# Reading a minibinder's interface with YncA

The starting design is a 66-residue minibinder with two helices and a short C-terminal tail. Its target is the L-amino acid N-acyltransferase YncA from Bacteroidota.

Starting design: MKSELENKILSIRKKILQKILRFLFEKKKELEKKGDDGKAKKIQEKIKKISKKLQKIYEKLFAGSH

Target sequence: MSEIINSEIINASAADIVTIQDIAEKTWWPTYSPILTDVQIRYMLDAIYSTETLLNVIQGGSQHFILIKDEAGVQGFASYGPRPDERNVYKLHKIYVLPDNHGKGYGAQLVAEVKRRLKMQGIHTLDLNVNRHNKAREFYEKMGFTVIQEEDVPIGPYWMNDYVMRLTF

Predicted structure:
């Protein structure tokens, strides 16, 4: 029996950086602790979610951030932007939902909103990277994403060992 | 338009560096298996140098991804 959940998706701006950082902090540890060392998680959070980095991608326009919120506040976020190395392909750079909200469909709502916006632009291909040991791969497969390659991404002295997954819609 | 060409060049360089890194990782593994730790350490320094170049390309193409 499904429950009706009142949620909405809004655009984020630089004013939301602290909220995005808080959600990343609370989601990365349970997500990556089974996969990565604590030192690597701390380093990557500091590098990827620094105020400087987030400000650059938001104000530079390479990533468009959206937030999902309900009566309790902002519960998750996603960011997407064009792949600069492949025409007519966009990338879902980030998607994170606070753990207490898993099972409410917020992740799927975020992906659906990105797809809706991309369709309006005439874009029909969405890529993402997911760590090869991250269980979230199953979530993306259910949504129709398929693995198209492996990619090891260097971040400082560390590596994120990913699949690249693609959805055509 | 100039940005689009720059991105294509960066993408090509990314692929080249990835292939070089794959080769260097395999070479390091082979040297470690033979017990040649001195040469393995030299290969590791090359890996570190190339990895930094690849990281800069990722920052330009996919800044703040993940």
């Amino acid at each position: 029996m499904s429950e009706i959940i009142n949620s909405e998706i809004i655009n984020a701006s630089a004013a939301d950086i602290v909220t995005i950082q808080d959600i990343a902090e609370k989601t990365w540890w349970p997500t990556y602790s089974p996969i990565l060392t604590d030192v690597q998680i701390r380093y990557m959070l500091d590098a990827i979610y620094s105020t400087e980095t987030l400000l650059n991608v938001i104000q530079g326009g390479s990533q468009h951030f959206i937030l999902i919120k309900d009566e309790a506040g902002v519960q998750g976020f996603a960011s997407y932007g064009p792949r600069p190395d492949e025409r007519n392909v966009y990338k879902l750079h980030k998607i994170y939902v606070l753990p207490d909200n898993h099972g409410k469909g917020y992740g799927a709502q975020l992906v659906a909103e990105v797809k809706r916006r991309l369709k309006m632009q005439g874009i029909h291909t969405l890529d993402l990277n997911v760590n090869r040991h991250n269980k979230a791969r199953e979530f993306y497969e259910k949504m129709g994403f398929t693995v198209i390659q492996e990619e090891d991404v260097p971040i400082g002295p560390y590596w994120m060992n990913d699949y690249v997954m693609r959805l055509t819609f | 338009m100039k940005s689009e060409l720059e991105n294509k060049i960066l993408s090509i360089r990314k692929k080249i560096l990835q292939k070089i890194l794959r080769f260097l990782f395999e070479k390091k593994k082979e040297l470690e298996k033979k017990g040649d730790d001195g040469k393995a350490k030299k290969i590791q320094e090359k890996i570190k140098k190339i990895s930094k170049k690849l990281q800069k390309i990722y920052e330009k193409l996919f800044a703040g991804s993940h």

All structures and binding effects described here are inferred by computation, and none has been measured.

The binder's helices lie across target Pro84 and Asp85 and the stretch from target Glu151 to Trp159. Its tail reaches target Lys91 and His93, and its last residue, His66, rests against target Trp28 and Met160. Each variant is compared with the baseline, the best design up to that point.

## Helix 2 and the adjoining tail

Problem: What does glutamate in place of binder Ser51, in helix 2, do?

Solution: The ranking is essentially unchanged, and the starting design remains the baseline. Glutamate touches target Trp159 just as serine does. Binder Phe25 parts from that tryptophan and binder Leu54 from target Pro154, at no evident net cost.

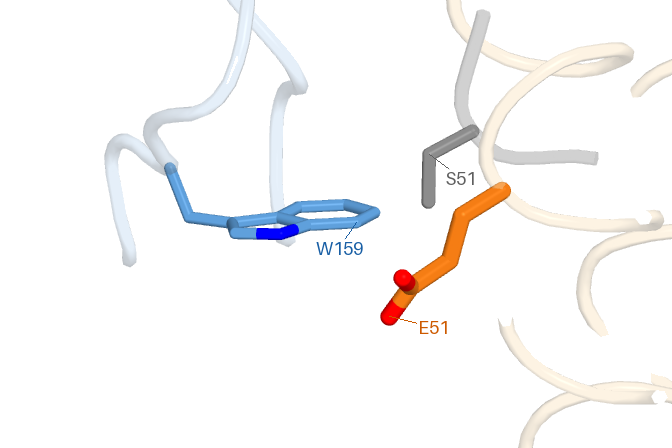
Glutamate (orange) in place of binder Ser51 (gray), with target Trp159 (blue). Each close-up shows one of several predicted models, with close polar atoms joined by dashes; some don't hold up in repeat predictions, and the text doesn't count them.

Problem: How does proline in place of binder Leu61, at the end of helix 2, fare?

Solution: It ranks far lower. Leucine lies against target Pro84, whereas the variant cannot be placed reliably. Proline lacks leucine's reach and backbone NH, so it may both lose the contact and distort the helix.

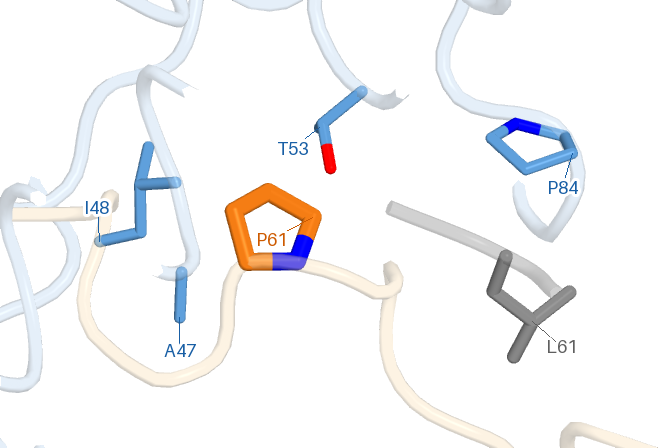
Proline in place of binder Leu61, overlaid on the baseline's pose near target Ile48, Thr53 and Pro84.

Problem: What follows from isoleucine in place of binder Phe62, where the tail begins?

Solution: Predicted affinity decreases sharply. Phenylalanine meets target Pro84, Asp85 and Lys91, but no dependable arrangement emerges with isoleucine. Both are hydrophobic, which suggests that the broad, flat ring matters.

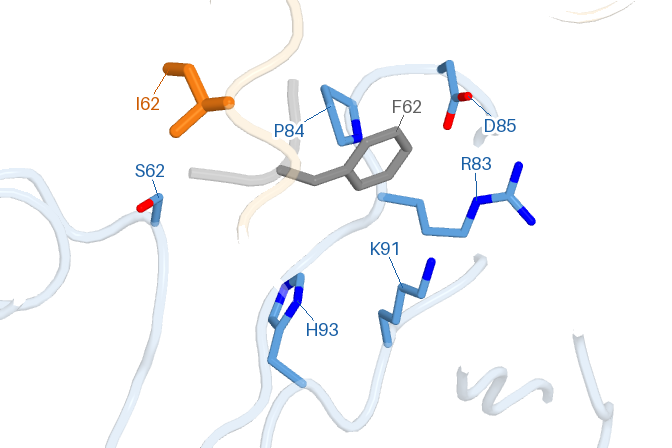
Isoleucine in place of binder Phe62, with target Pro84, Asp85 and Lys91.

Problem: How does the binder respond to isoleucine in place of Ser51, lysine in place of Tyr58 and asparagine in place of Phe62?

Solution: It comes out far behind in the prediction, with its placement uncertain. In the baseline, Ser51 touches target Trp159, while Tyr58 hydrogen-bonds to target Glu151 and lies along Val153 and Pro154. Losing the rings at 58 and 62 is a plausible cause, though no mutation is isolated.

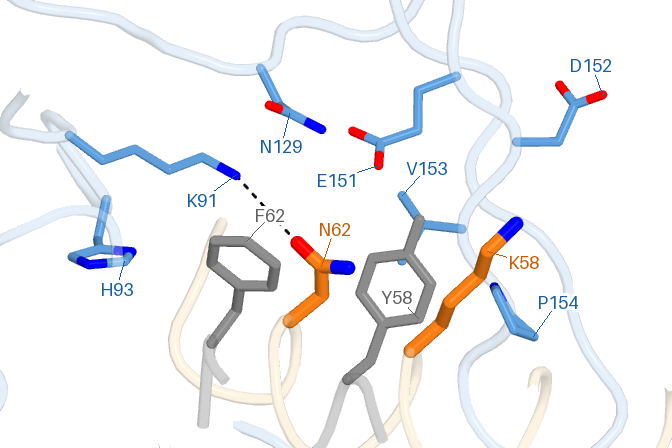
Asparagine in place of binder Phe62 and lysine in place of Tyr58, with target Lys91, Glu151 and Val153.

Problem: What about aspartate in place of binder Leu54, lysine in place of Tyr58 and tyrosine in place of His66?

Solution: The set is predicted to destabilize the complex greatly and yields no trustworthy pose. Leu54 normally touches target Pro154, and His66 hydrogen-bonds to target Asp162. Aspartate may be repelled by target Glu151, lysine removes Tyr58's ring, and tyrosine may crowd histidine's site, but these effects cannot be separated.

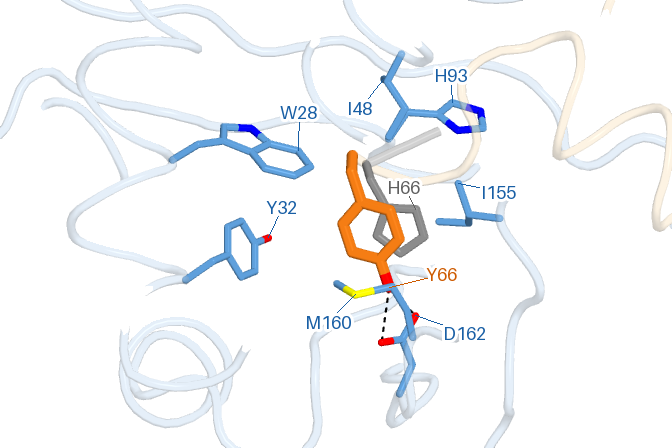
Tyrosine in place of binder His66, with target Trp28, Met160 and Asp162.

Problem: Where does tyrosine in place of binder Leu54, in helix 2, rank?

Solution: It ranks higher and becomes the baseline. Tyrosine keeps leucine's contact with target Pro154 and also leans on and hydrogen-bonds to target Glu151. A ring with a polar tip seems to suit this partly nonpolar, partly acidic patch. Elsewhere, binder Ser11 and Gln18 gain hydrogen bonds to target Asp85 and the Glu150 backbone, respectively. Binder Tyr58 gives up its bond to Glu151, and binder Lys14 its salt bridge to Asp85.

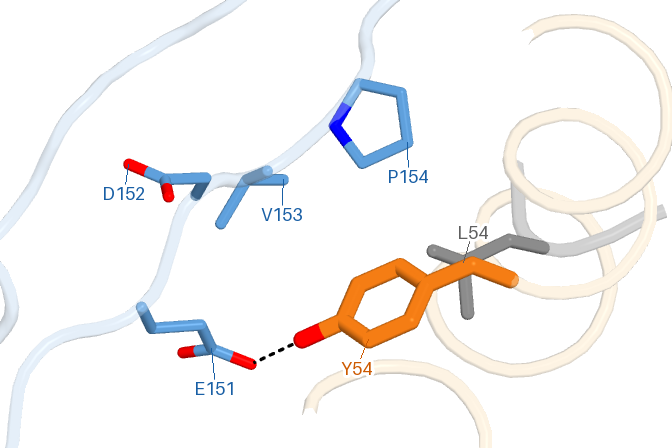
Tyrosine in place of binder Leu54, with target Glu151 and Pro154.

## The middle of helix 1 and the C-terminal end

Problem: What is the effect of leucine in place of binder Arg22, in helix 1?

Solution: The mutation is predicted to diminish binding severely. Arginine forms a salt bridge with target Glu150, despite lying near the positive target Arg132. With leucine, the binder finds no convincing position, perhaps because a nonpolar group suits these charged surroundings poorly.

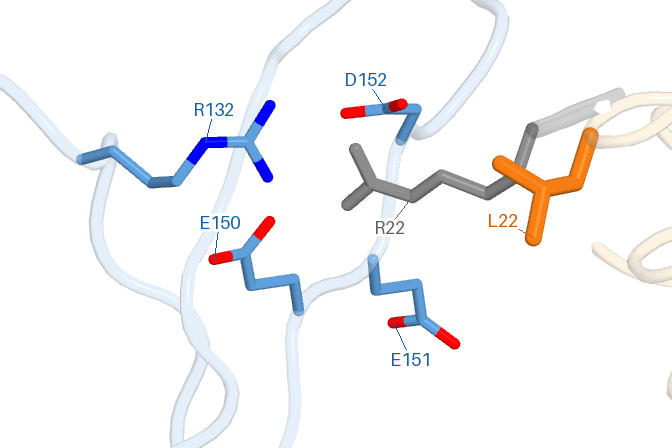
Leucine in place of binder Arg22, with target Arg132 and Glu150.

Problem: What happens with threonine in place of binder Ser65, in the tail?

Solution: Predicted affinity decreases steeply. Both residues touch and hydrogen-bond to target His93. Elsewhere, binder Gln55 loses contact with target Ile155 while binder His66 gains contact with target Val153, among other shifts. These mixed changes do not explain so large a drop.

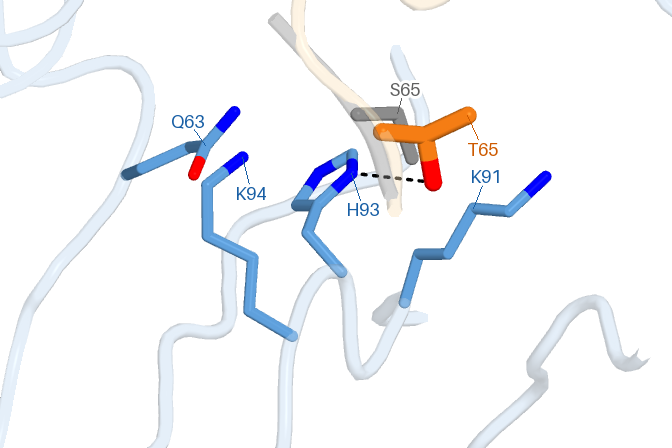
Threonine in place of binder Ser65, with target Lys91 and His93.

Problem: How does phenylalanine in place of binder Arg22 compare with the baseline?

Solution: It comes out far behind in the prediction, and its pose is unresolved. The ring cannot pair with target Glu150 as arginine does, and like leucine it is probably too hydrophobic for this spot.

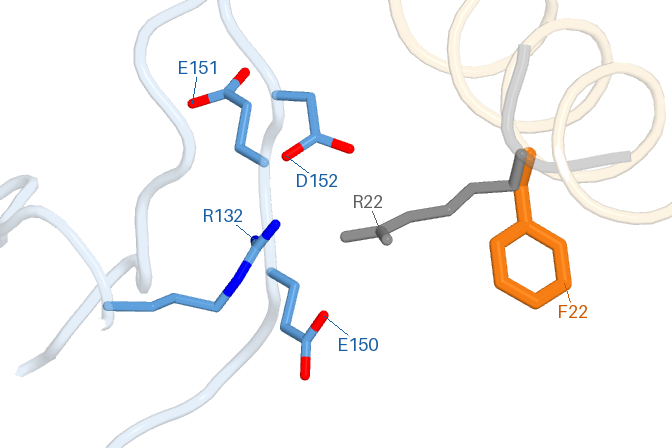
Phenylalanine in place of binder Arg22, with target Arg132, Glu150 and Asp152.

Problem: What does valine in place of binder Leu61 do?

Solution: This variant ranks much lower. Leucine touches target Pro84 and Asp85 in this baseline, while valine gives no reliable placement. Like proline, valine is shorter and less suited to a helix, so reach or helix stability may be responsible.

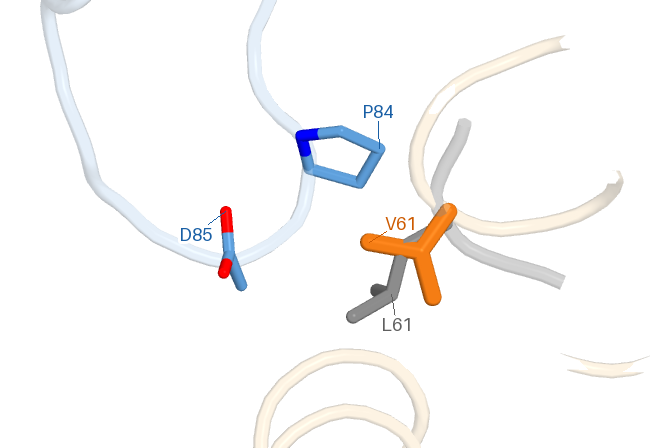
Valine in place of binder Leu61, with target Pro84 and Asp85.

Problem: What results from proline in place of binder Leu21, in helix 1?

Solution: It is predicted to destabilize the complex strongly. Proline still meets target Trp159, as leucine does, but the hydrogen bonds from binder Ser11 to target Asp85 and from binder Tyr54 to target Glu151 disappear. A bend in the helix could account for such distant losses.

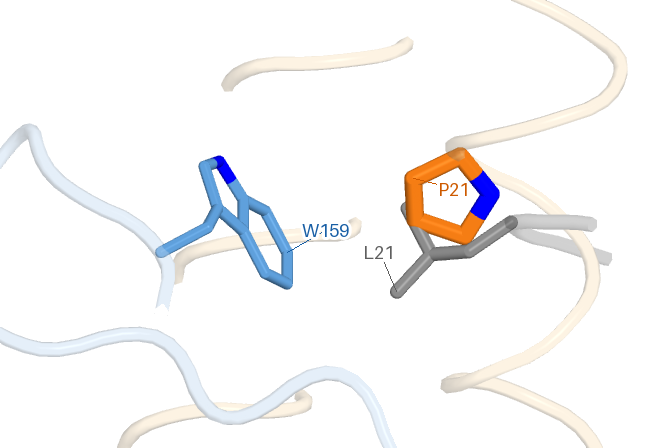
Proline in place of binder Leu21, with target Trp159.

Problem: How does the binder fare with lysine in place of Arg22, proline in place of Ala63 and aspartate in place of Ser65?

Solution: Predicted affinity increases, and all three mutations enter the baseline. Asp65 keeps the hydrogen bond to target His93 and adds a salt bridge to target Lys91. Pro63 retains the backbone bond to target Gln63 and adds nonpolar contact with target Val57. Lys22 has no lasting partner, shedding both the bridge to target Glu150 and the closeness to target Arg132. Any of these mutations may contribute.

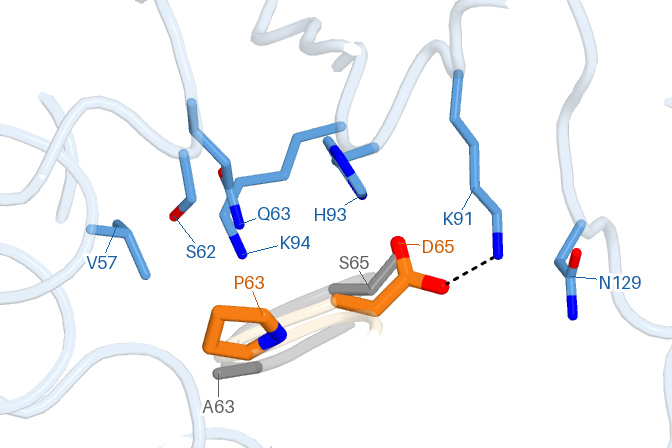
Aspartate in place of binder Ser65 and proline in place of Ala63, with target Val57, Lys91 and His93.

## Along the face of helix 1

Problem: What follows from phenylalanine in place of binder Leu21?

Solution: It is predicted to boost binding and is carried forward. Leucine touches only target Trp159, whereas the larger ring also reaches target Pro154, apparently covering this nonpolar patch more fully. Binder Gln18 also settles against target Glu151 and Asp152, hydrogen-bonding to the latter's backbone.

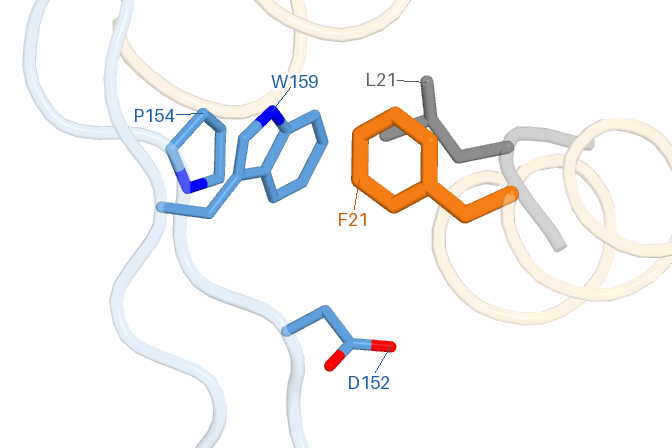
Phenylalanine in place of binder Leu21, with target Asp152, Pro154 and Trp159.

Problem: Where does isoleucine in place of binder Asn7 rank?

Solution: It ranks lower. Isoleucine touches target Pro84 and Asp85 but cannot make asparagine's hydrogen bond to the Pro84 backbone, and binder Ser11 loses its bond to Asp85. This target loop appears to prefer a polar partner here.

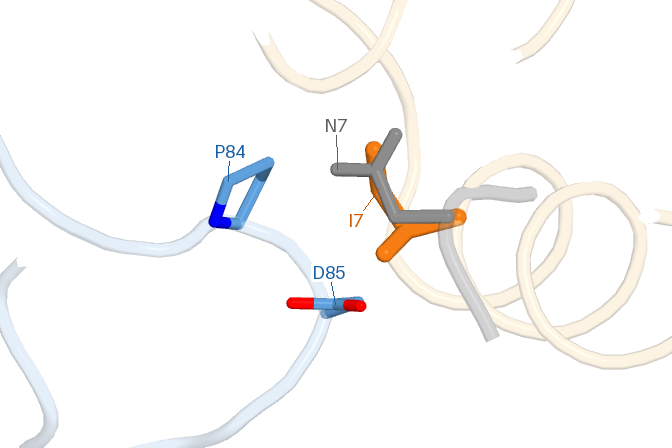
Isoleucine in place of binder Asn7, with target Pro84 and Asp85.

Problem: What is the effect of leucine in place of binder Lys22?

Solution: Predicted affinity decreases greatly, and no credible pose emerges. Lysine only grazes target Glu150, so lost contacts explain little. A positive, water-friendly side chain may be favored near this acidic stretch even without a salt bridge.

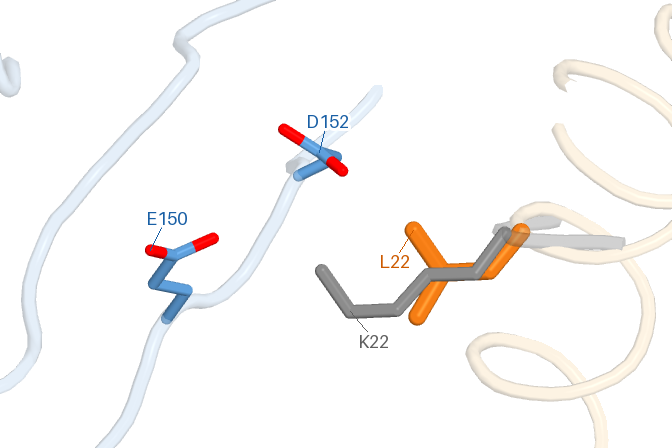
Leucine in place of binder Lys22, overlaid on the baseline's pose near target Glu150 and Asp152.

Problem: What happens with tyrosine in place of binder Phe25?

Solution: The variant comes out far behind in the prediction. Phenylalanine rests on target Asp152 and Trp159, but tyrosine holds no consistent contact, and binder Gln18 loses its grip on target Glu151 and Asp152. The added hydroxyl may not fit where the ring sits.

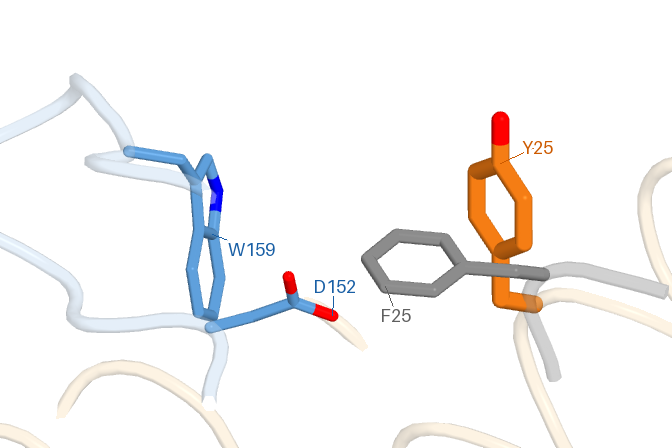
Tyrosine in place of binder Phe25, with target Asp152 and Trp159.

## The whole interface

The best design carries Phe21, Lys22, Tyr54, Pro63 and Asp65, and ranks far higher than the starting design.

Final sequence: MKSELENKILSIRKKILQKIFKFLFEKKKELEKKGDDGKAKKIQEKIKKISKKYQKIYEKLFPGDH

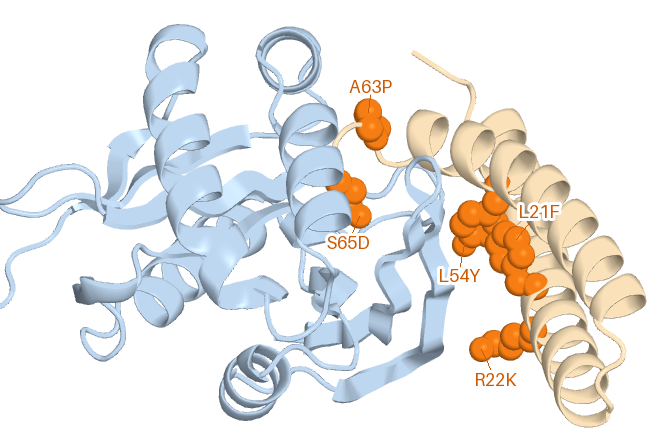
The final complex, with the target pale blue, the binder pale orange and side chains that differ from the start as orange spheres.

The predictions favor aromatic side chains along the target's stretch from Glu151 to Trp159: phenylalanine at binder positions 21 and 25, and tyrosine at 54. Binder Tyr58 probably contributes too, though it is changed only in combinations. Around target Pro84 and Asp85, they favor hydrogen bonds from binder Asn7 and Ser11, alongside the nonpolar bulk of Leu61 and Phe62.

In the binder's tail, the favored design sets Pro63 against target Val57 and Asp65 beside target Lys91, and keeps His66 bonded to target Asp162, although none of these is tested alone. Binder position 22 does best with lysine or arginine.

The predictions weigh against hydrophobic residues at binder positions 7 and 22, and against proline within the helices. They also disfavor several seemingly conservative mutations: tyrosine at 25, valine at 61, isoleucine at 62 and threonine at 65.